Interviewer: A tryptophan stands out at this site on bacterial shikimate kinase, with several arginines and some hydrophobic helix surface for company. The binder is a 63-residue, two-helix minibinder.

The target sequence is: MNIVLIGYRGTGKSAVGRLLADRLDLDFYDADEIVEKRGGQSIQKMVAAKGWEFFRELEKDVIRELSGIDAAVIATGGGAVLDPENVRLLKHKGRLIWLDADAQTVIARMQADTNNEQRRPSLTGSEPADETGAVMATRAPFYREAADICVDTSGKSLDEIVDEICSKLAS

The starting binder is: SKEEEIAQLRKDIKFSKILKANSIKLIESGKIGEASKIELTNLVKQKESWIAYAKEKIKELQQ

Designer: Every structure here is modeled, so each effect on binding is a prediction, not a measurement.

Interviewer: Is the binder predicted to bind better with K11Y/E39M?

Designer: No, far worse. Lys11, on the binder's first helix, forms a salt bridge with target Glu145, and Glu39, on its second, forms one with target Arg139. Both swaps remove a charge, and no reliable binding mode emerges. Either loss could be responsible.

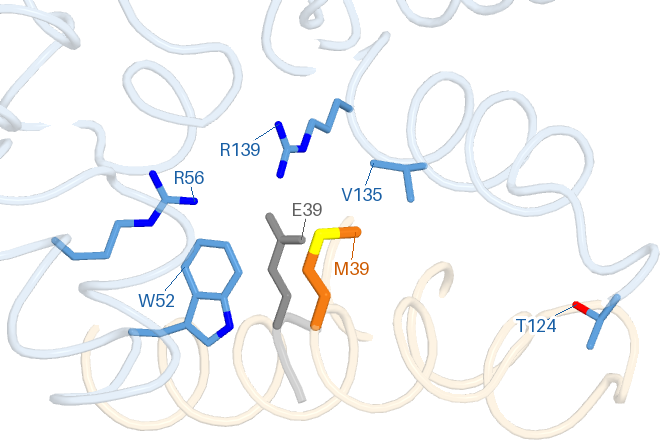
E39M is shown near target Trp52, Arg56 and Arg139, with the old side chain gray, the new one orange and the target blue. These views use one predicted model apiece and draw its polar contacts as dashes; only those that persist from model to model count as bonds in the text.

Interviewer: Predict the consequence of L26A/A35P for target engagement.

Designer: Probably much weaker engagement, and the model cannot place the binder with confidence. Leu26, on the first helix, rests against target Ala134 and Val135, which alanine may be too short to reach. Proline could also distort the second helix where Ala35 meets target Thr124.

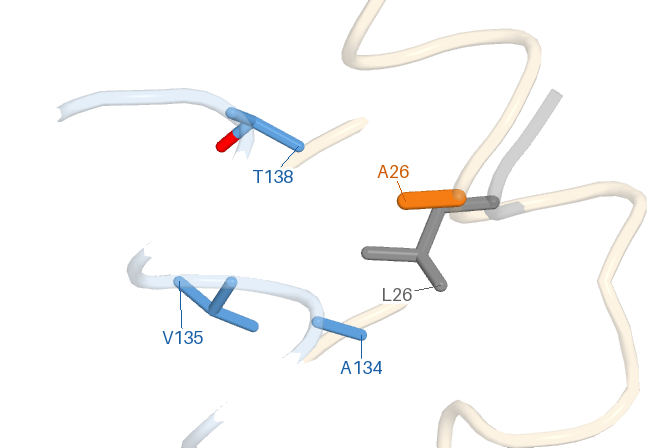
L26A is shown with target Ala134, Val135 and Thr138.

Interviewer: Your verdict on I32R/E39Y: tighter, looser or the same?

Designer: Far looser, by prediction. Ile32, in the binder's loop, leans on target Glu131. Arginine might seem a good partner for that acid, but tyrosine at 39 gives up the charge pairing with target Arg139, and the docking becomes uncertain.

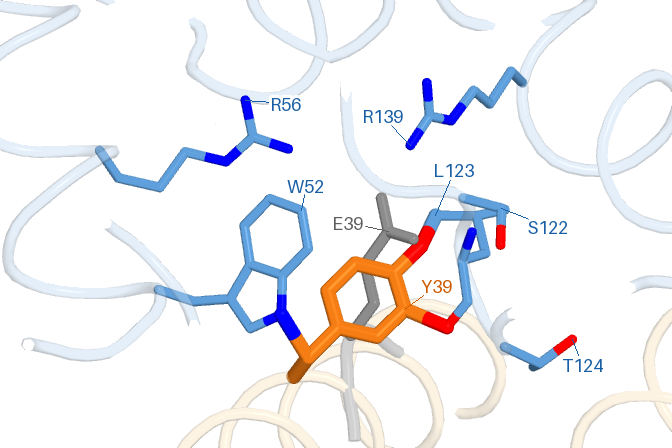
E39Y is shown with target Trp52, Arg56 and Arg139.

Interviewer: Briefly, F15N/L19N and binding?

Designer: Predicted to impair it severely, leaving no dependable pose. On the first helix, Phe15 covers target Pro141, Phe142 and Glu145, while Leu19 nestles against target Leu82, Thr138 and Phe142. Small polar asparagines presumably suit that largely greasy patch poorly.

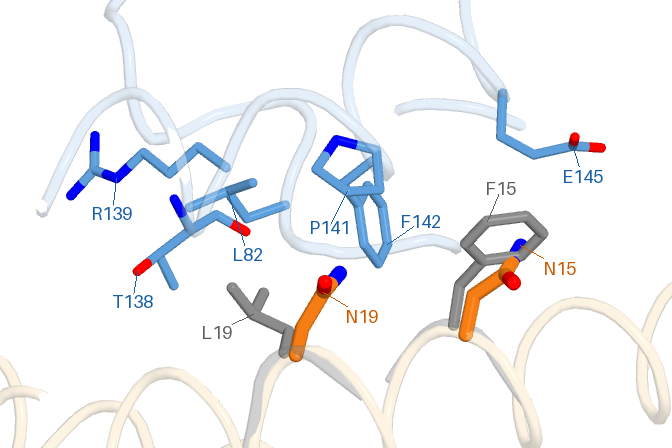
F15N and L19N are overlaid on the earlier pose, beside target Leu82, Thr138, Pro141 and Phe142.

Interviewer: Does N22D/W50Y weaken or strengthen binding?

Designer: It strengthens predicted binding. Binder residue 22 still touches target Thr138, and Tyr50, on the second helix, lies against target Pro84 as the tryptophan does. Aromatic rings pack well on proline, but unchanged partners don't explain the gain. Both swaps carry forward in the best design so far.

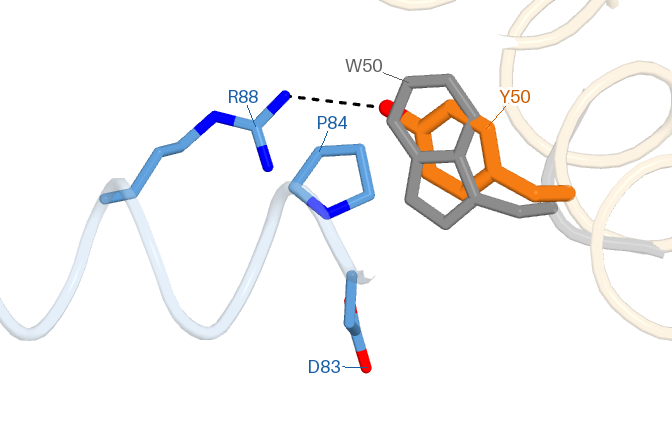
W50Y is shown with target Asp83, Pro84 and Arg88.

Interviewer: Does that design bind better with E39K/Q46N?

Designer: No, the prediction is far worse, with no trustworthy placement. In the best design so far, Glu39 pairs with target Arg9, Arg56 and Arg139, so lysine would likely be repelled. Binder Gln46 has no consistent contact to lose, which points toward the charge reversal.

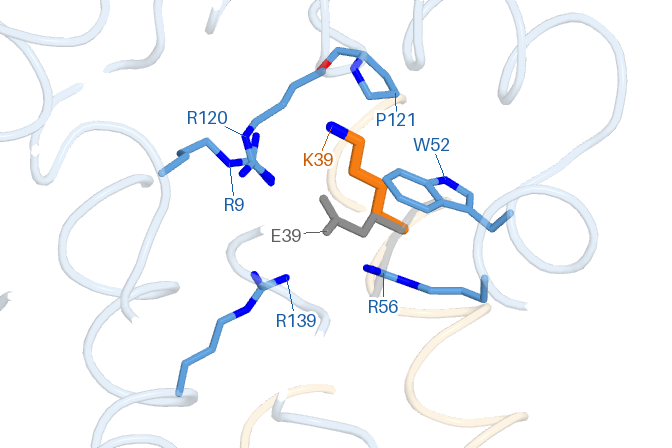
E39K is overlaid on the earlier pose, near target Arg9, Arg56 and Arg139.

Interviewer: What do you predict for engagement with L26W/E39A?

Designer: Probably far weaker engagement. Alanine strips away the binder's acid among the arginines, and tryptophan may crowd target Ala134 and Val135, where Leu26 fits. The model finds no convincing arrangement, so the two effects can't be separated.

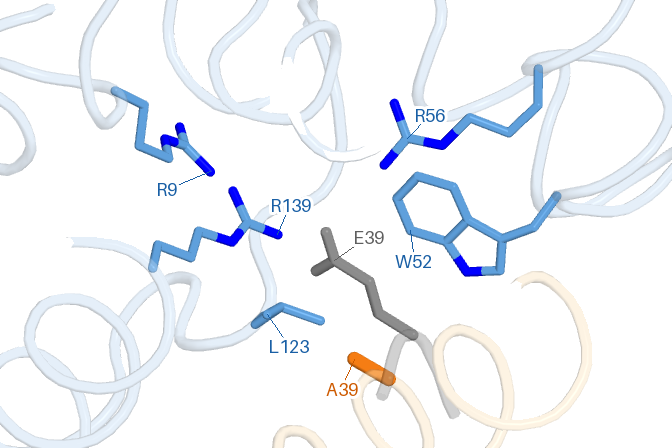
E39A is shown with target Arg9, Trp52, Arg56 and Arg139.

Interviewer: Tighter, looser or the same with N42E/K47A?

Designer: About the same, as modeled. On the second helix, Glu42 keeps the asparagine's contact with target Trp52. Ala47 loses the lysine's hydrogen bond to the backbone of target Leu82, and binder Glu39 lets go of target Arg56. Those links may be dispensable, or their loss offset. Neither swap is kept.

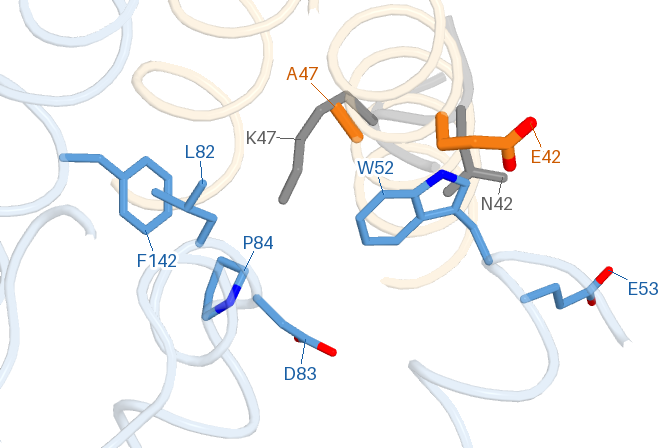
N42E and K47A are shown with target Trp52, Leu82 and Pro84.

Interviewer: In brief, what about A35D/Y50F?

Designer: It impairs predicted binding. Binder Ala35 only grazes target Leu123, and aspartate merely brushes target Trp52 and Ser122. Phe50 keeps the ring on target Pro84. The added charge or missing hydroxyl might matter, but the contacts don't settle it.

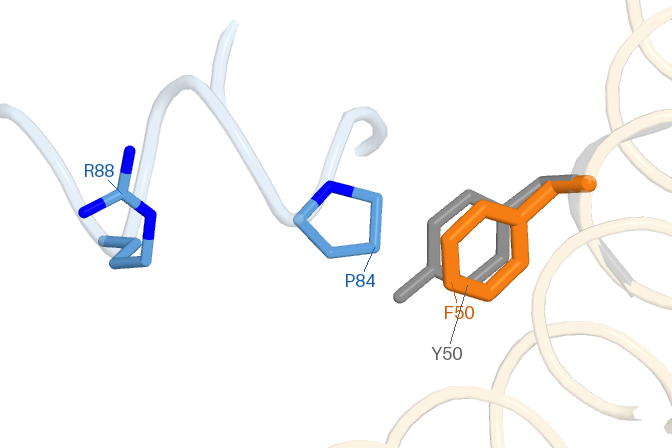
Y50F is shown with target Pro84 and Arg88.

Interviewer: Does L43T/K47Q weaken or strengthen binding?

Designer: It is predicted to strengthen it. On the second helix, Thr43 trades leucine's packing on target Leu82 for a hydrogen bond to target Arg139, while Gln47 preserves the bond to Leu82's backbone. The binder shifts: its Glu39 leaves target Trp52 and Arg56, gaining a hydrogen bond to Tyr8 and packing on Arg139, and its Ser36 settles against target Glu131. This polar network may explain the gain. It becomes the best design so far.

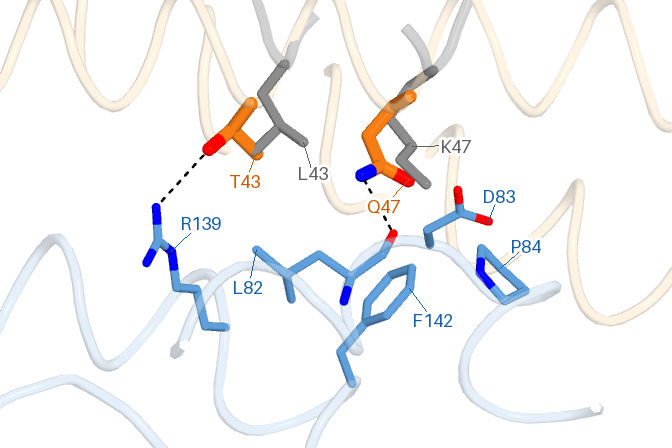
L43T and K47Q are shown with target Leu82, Arg139 and Phe142.

Interviewer: Does the binder do better with E39M/Q47M?

Designer: No, worse in the model. Met39 finds packing on target Leu123, Val135 and Arg139, but forfeits the bonds to Tyr8, Arg9 and Arg139. Met47 touches target Leu82 without the backbone hydrogen bond, and binder Gln46 loses contact with that leucine. Greasy contacts seem a poor substitute for these polar ones.

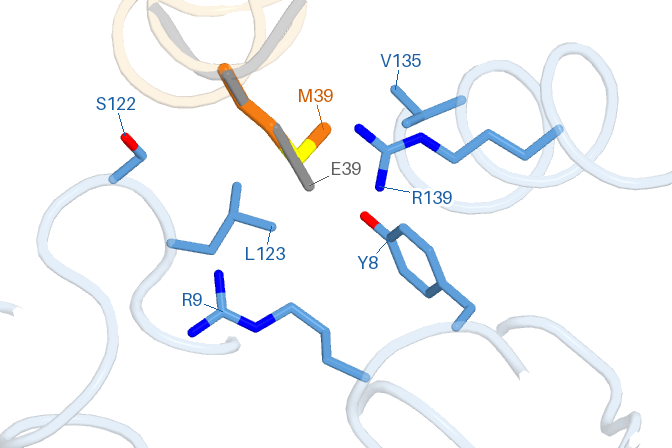
E39M is shown with target Tyr8, Arg9, Leu123, Val135 and Arg139.

Interviewer: Predict how G33D/Y50W affects engagement.

Designer: Probably much weaker engagement, without a reliable pose. The backbone of Gly33, in the binder's loop, hydrogen-bonds to target Glu131, so aspartate would put acid beside acid. Trp50 is compatible with target Pro84 in the starting design, making the loop swap the likelier cause.

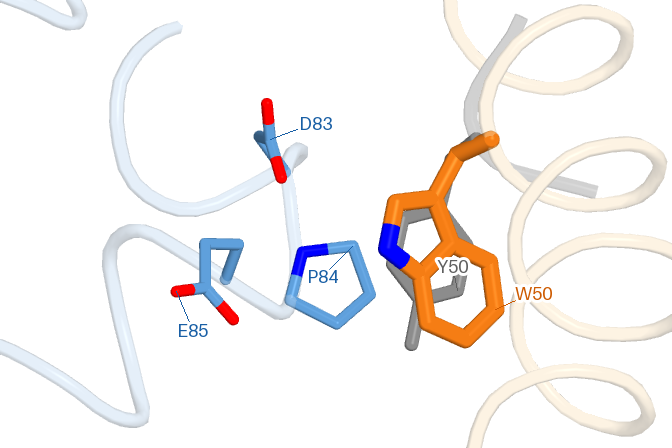
Y50W is shown with target Asp83, Pro84 and Glu85.

Interviewer: And the verdict on T43L/K45D?

Designer: Much looser, by prediction. Binder Leu43 returns to target Leu82, giving up the hydrogen bond to Arg139. Binder Glu39 regains target Trp52 but loses Tyr8 and its packing on Arg139, while binder Ser36 exchanges packing on target Glu131 for a bond to Glu127. Undoing that network plausibly hurts. Binder residue 45 has no lasting contact either way, though its reversed charge could contribute.

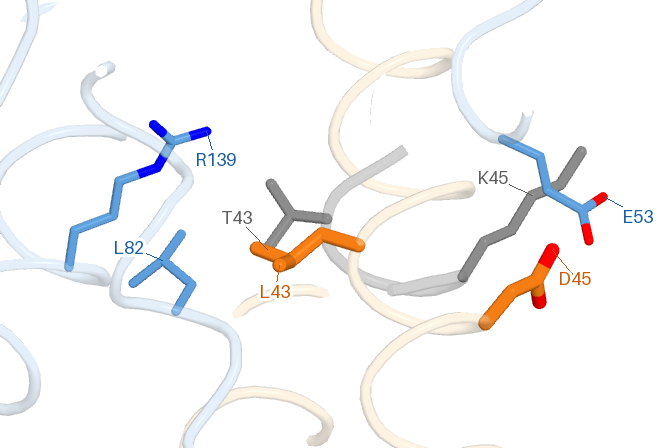
T43L and K45D are shown with target Glu53, Leu82 and Arg139.

Interviewer: Briefly, L26Y/E39R?

Designer: Expected to impair binding badly, with the binder's position unresolved. Arginine at 39 would face target Arg9 and Arg139, replacing attraction with repulsion. Tyrosine at 26 may also fit target Ala134 and Val135 less well than leucine.

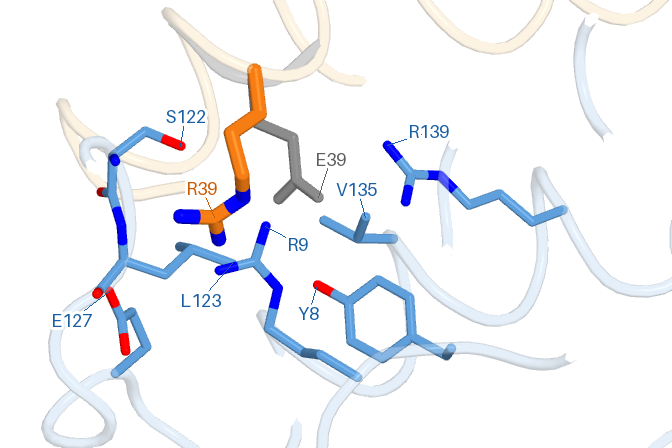
E39R is overlaid on the earlier pose, near target Tyr8, Arg9 and Arg139.

Interviewer: Does F15M/A35G weaken or strengthen binding?

Designer: It strengthens it in the model. Binder Met15 keeps target Phe142 and Glu145 but releases Pro141. Gly35 drops alanine's contact with target Ser122, and binder Glu39 loses its packing on target Arg139. Lost contacts don't explain an improvement, though flexible methionine or tiny glycine might ease the fit. This is now the best design so far.

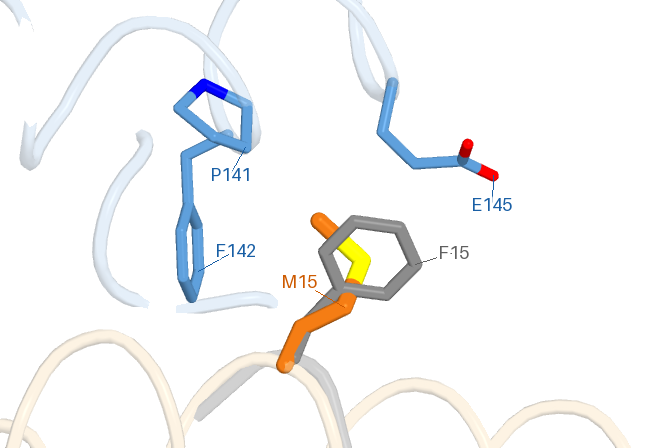
F15M is shown with target Pro141, Phe142 and Glu145.

Interviewer: Does it bind better with G33D/Y53H?

Designer: No, it is predicted to be far worse. Asp33 sits close to the like charge of target Glu131, and binder Ser36 loses both its hydrogen bond and its packing there, which suggests repulsion. On the second helix, His53 also fails to keep tyrosine's contact with target Glu85.

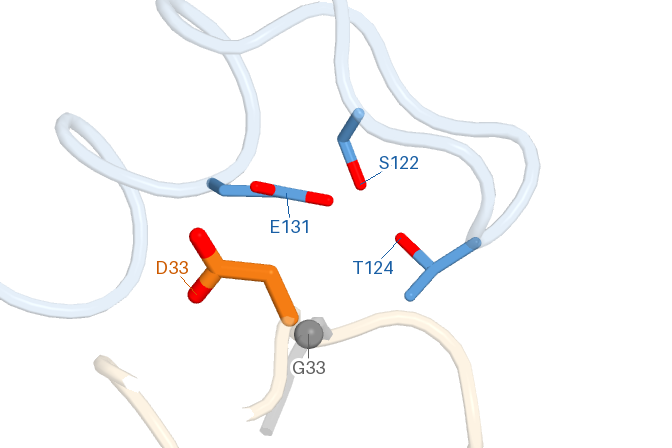
G33D is shown with target Ser122, Thr124 and Glu131.

Interviewer: What do you expect for engagement with D22Y/I38L?

Designer: Probably weaker engagement. Binder Tyr22 touches target Thr138 as aspartate does, and Leu38, on the second helix, loses isoleucine's faint contact with target Trp52. Binder Met15 and Glu39 actually gain packing on target Pro141 and Arg139 respectively, so the contacts offer no clear reason. Neither swap is kept.

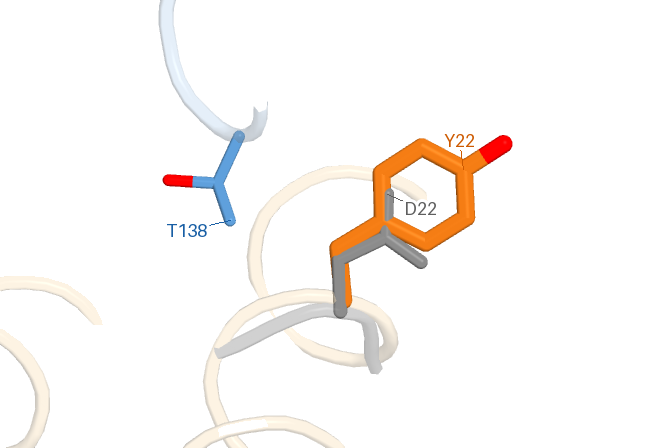
D22Y is shown with target Thr138.

Interviewer: Which design is best overall?

Designer: The one carrying F15M/N22D/A35G/L43T/K47Q/W50Y. Its predicted binding is far better than the start's, and its interface is modeled with confidence.

Its sequence is: SKEEEIAQLRKDIKMSKILKADSIKLIESGKIGEGSKIELTNTVKQQESYIAYAKEKIKELQQ

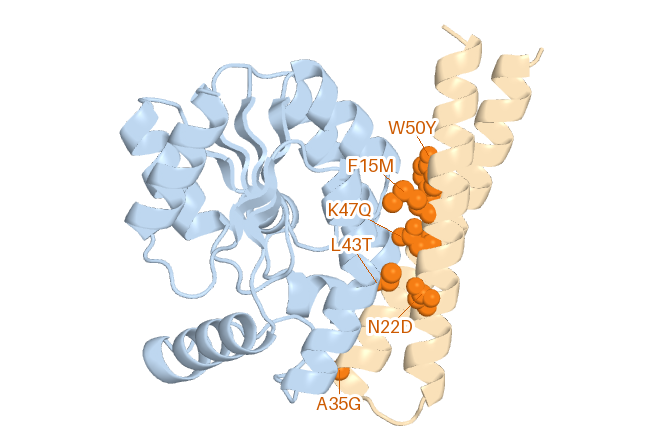
The final complex is shown with the target pale blue, the binder pale orange and side chains that differ from the start as orange spheres.

Interviewer: What does this target want from a binder?

Designer: The predictions favor an acid at binder position 39, meeting target Tyr8, Arg9 and Arg139, with a small hydrogen-bonding threonine at 43. They favor hydrophobic side chains along the first helix: Met15 and Leu19 over target Phe142, and Leu26 on target Ala134 and Val135. Binder Gly33 and Ser36 hold target Glu131, and Lys11 pairs with target Glu145. The favored design also has Asp22 on target Thr138, Gln47 at target Leu82's backbone, and tyrosines 50 and 53 on target Pro84 and Glu85.

Swaps come in pairs, so individual credit remains an inference. Still, the predictions argue against neutral or positive residues at binder position 39, an acid at 33, small polar residues at 15 and 19 together, and much smaller or bulkier side chains at 26.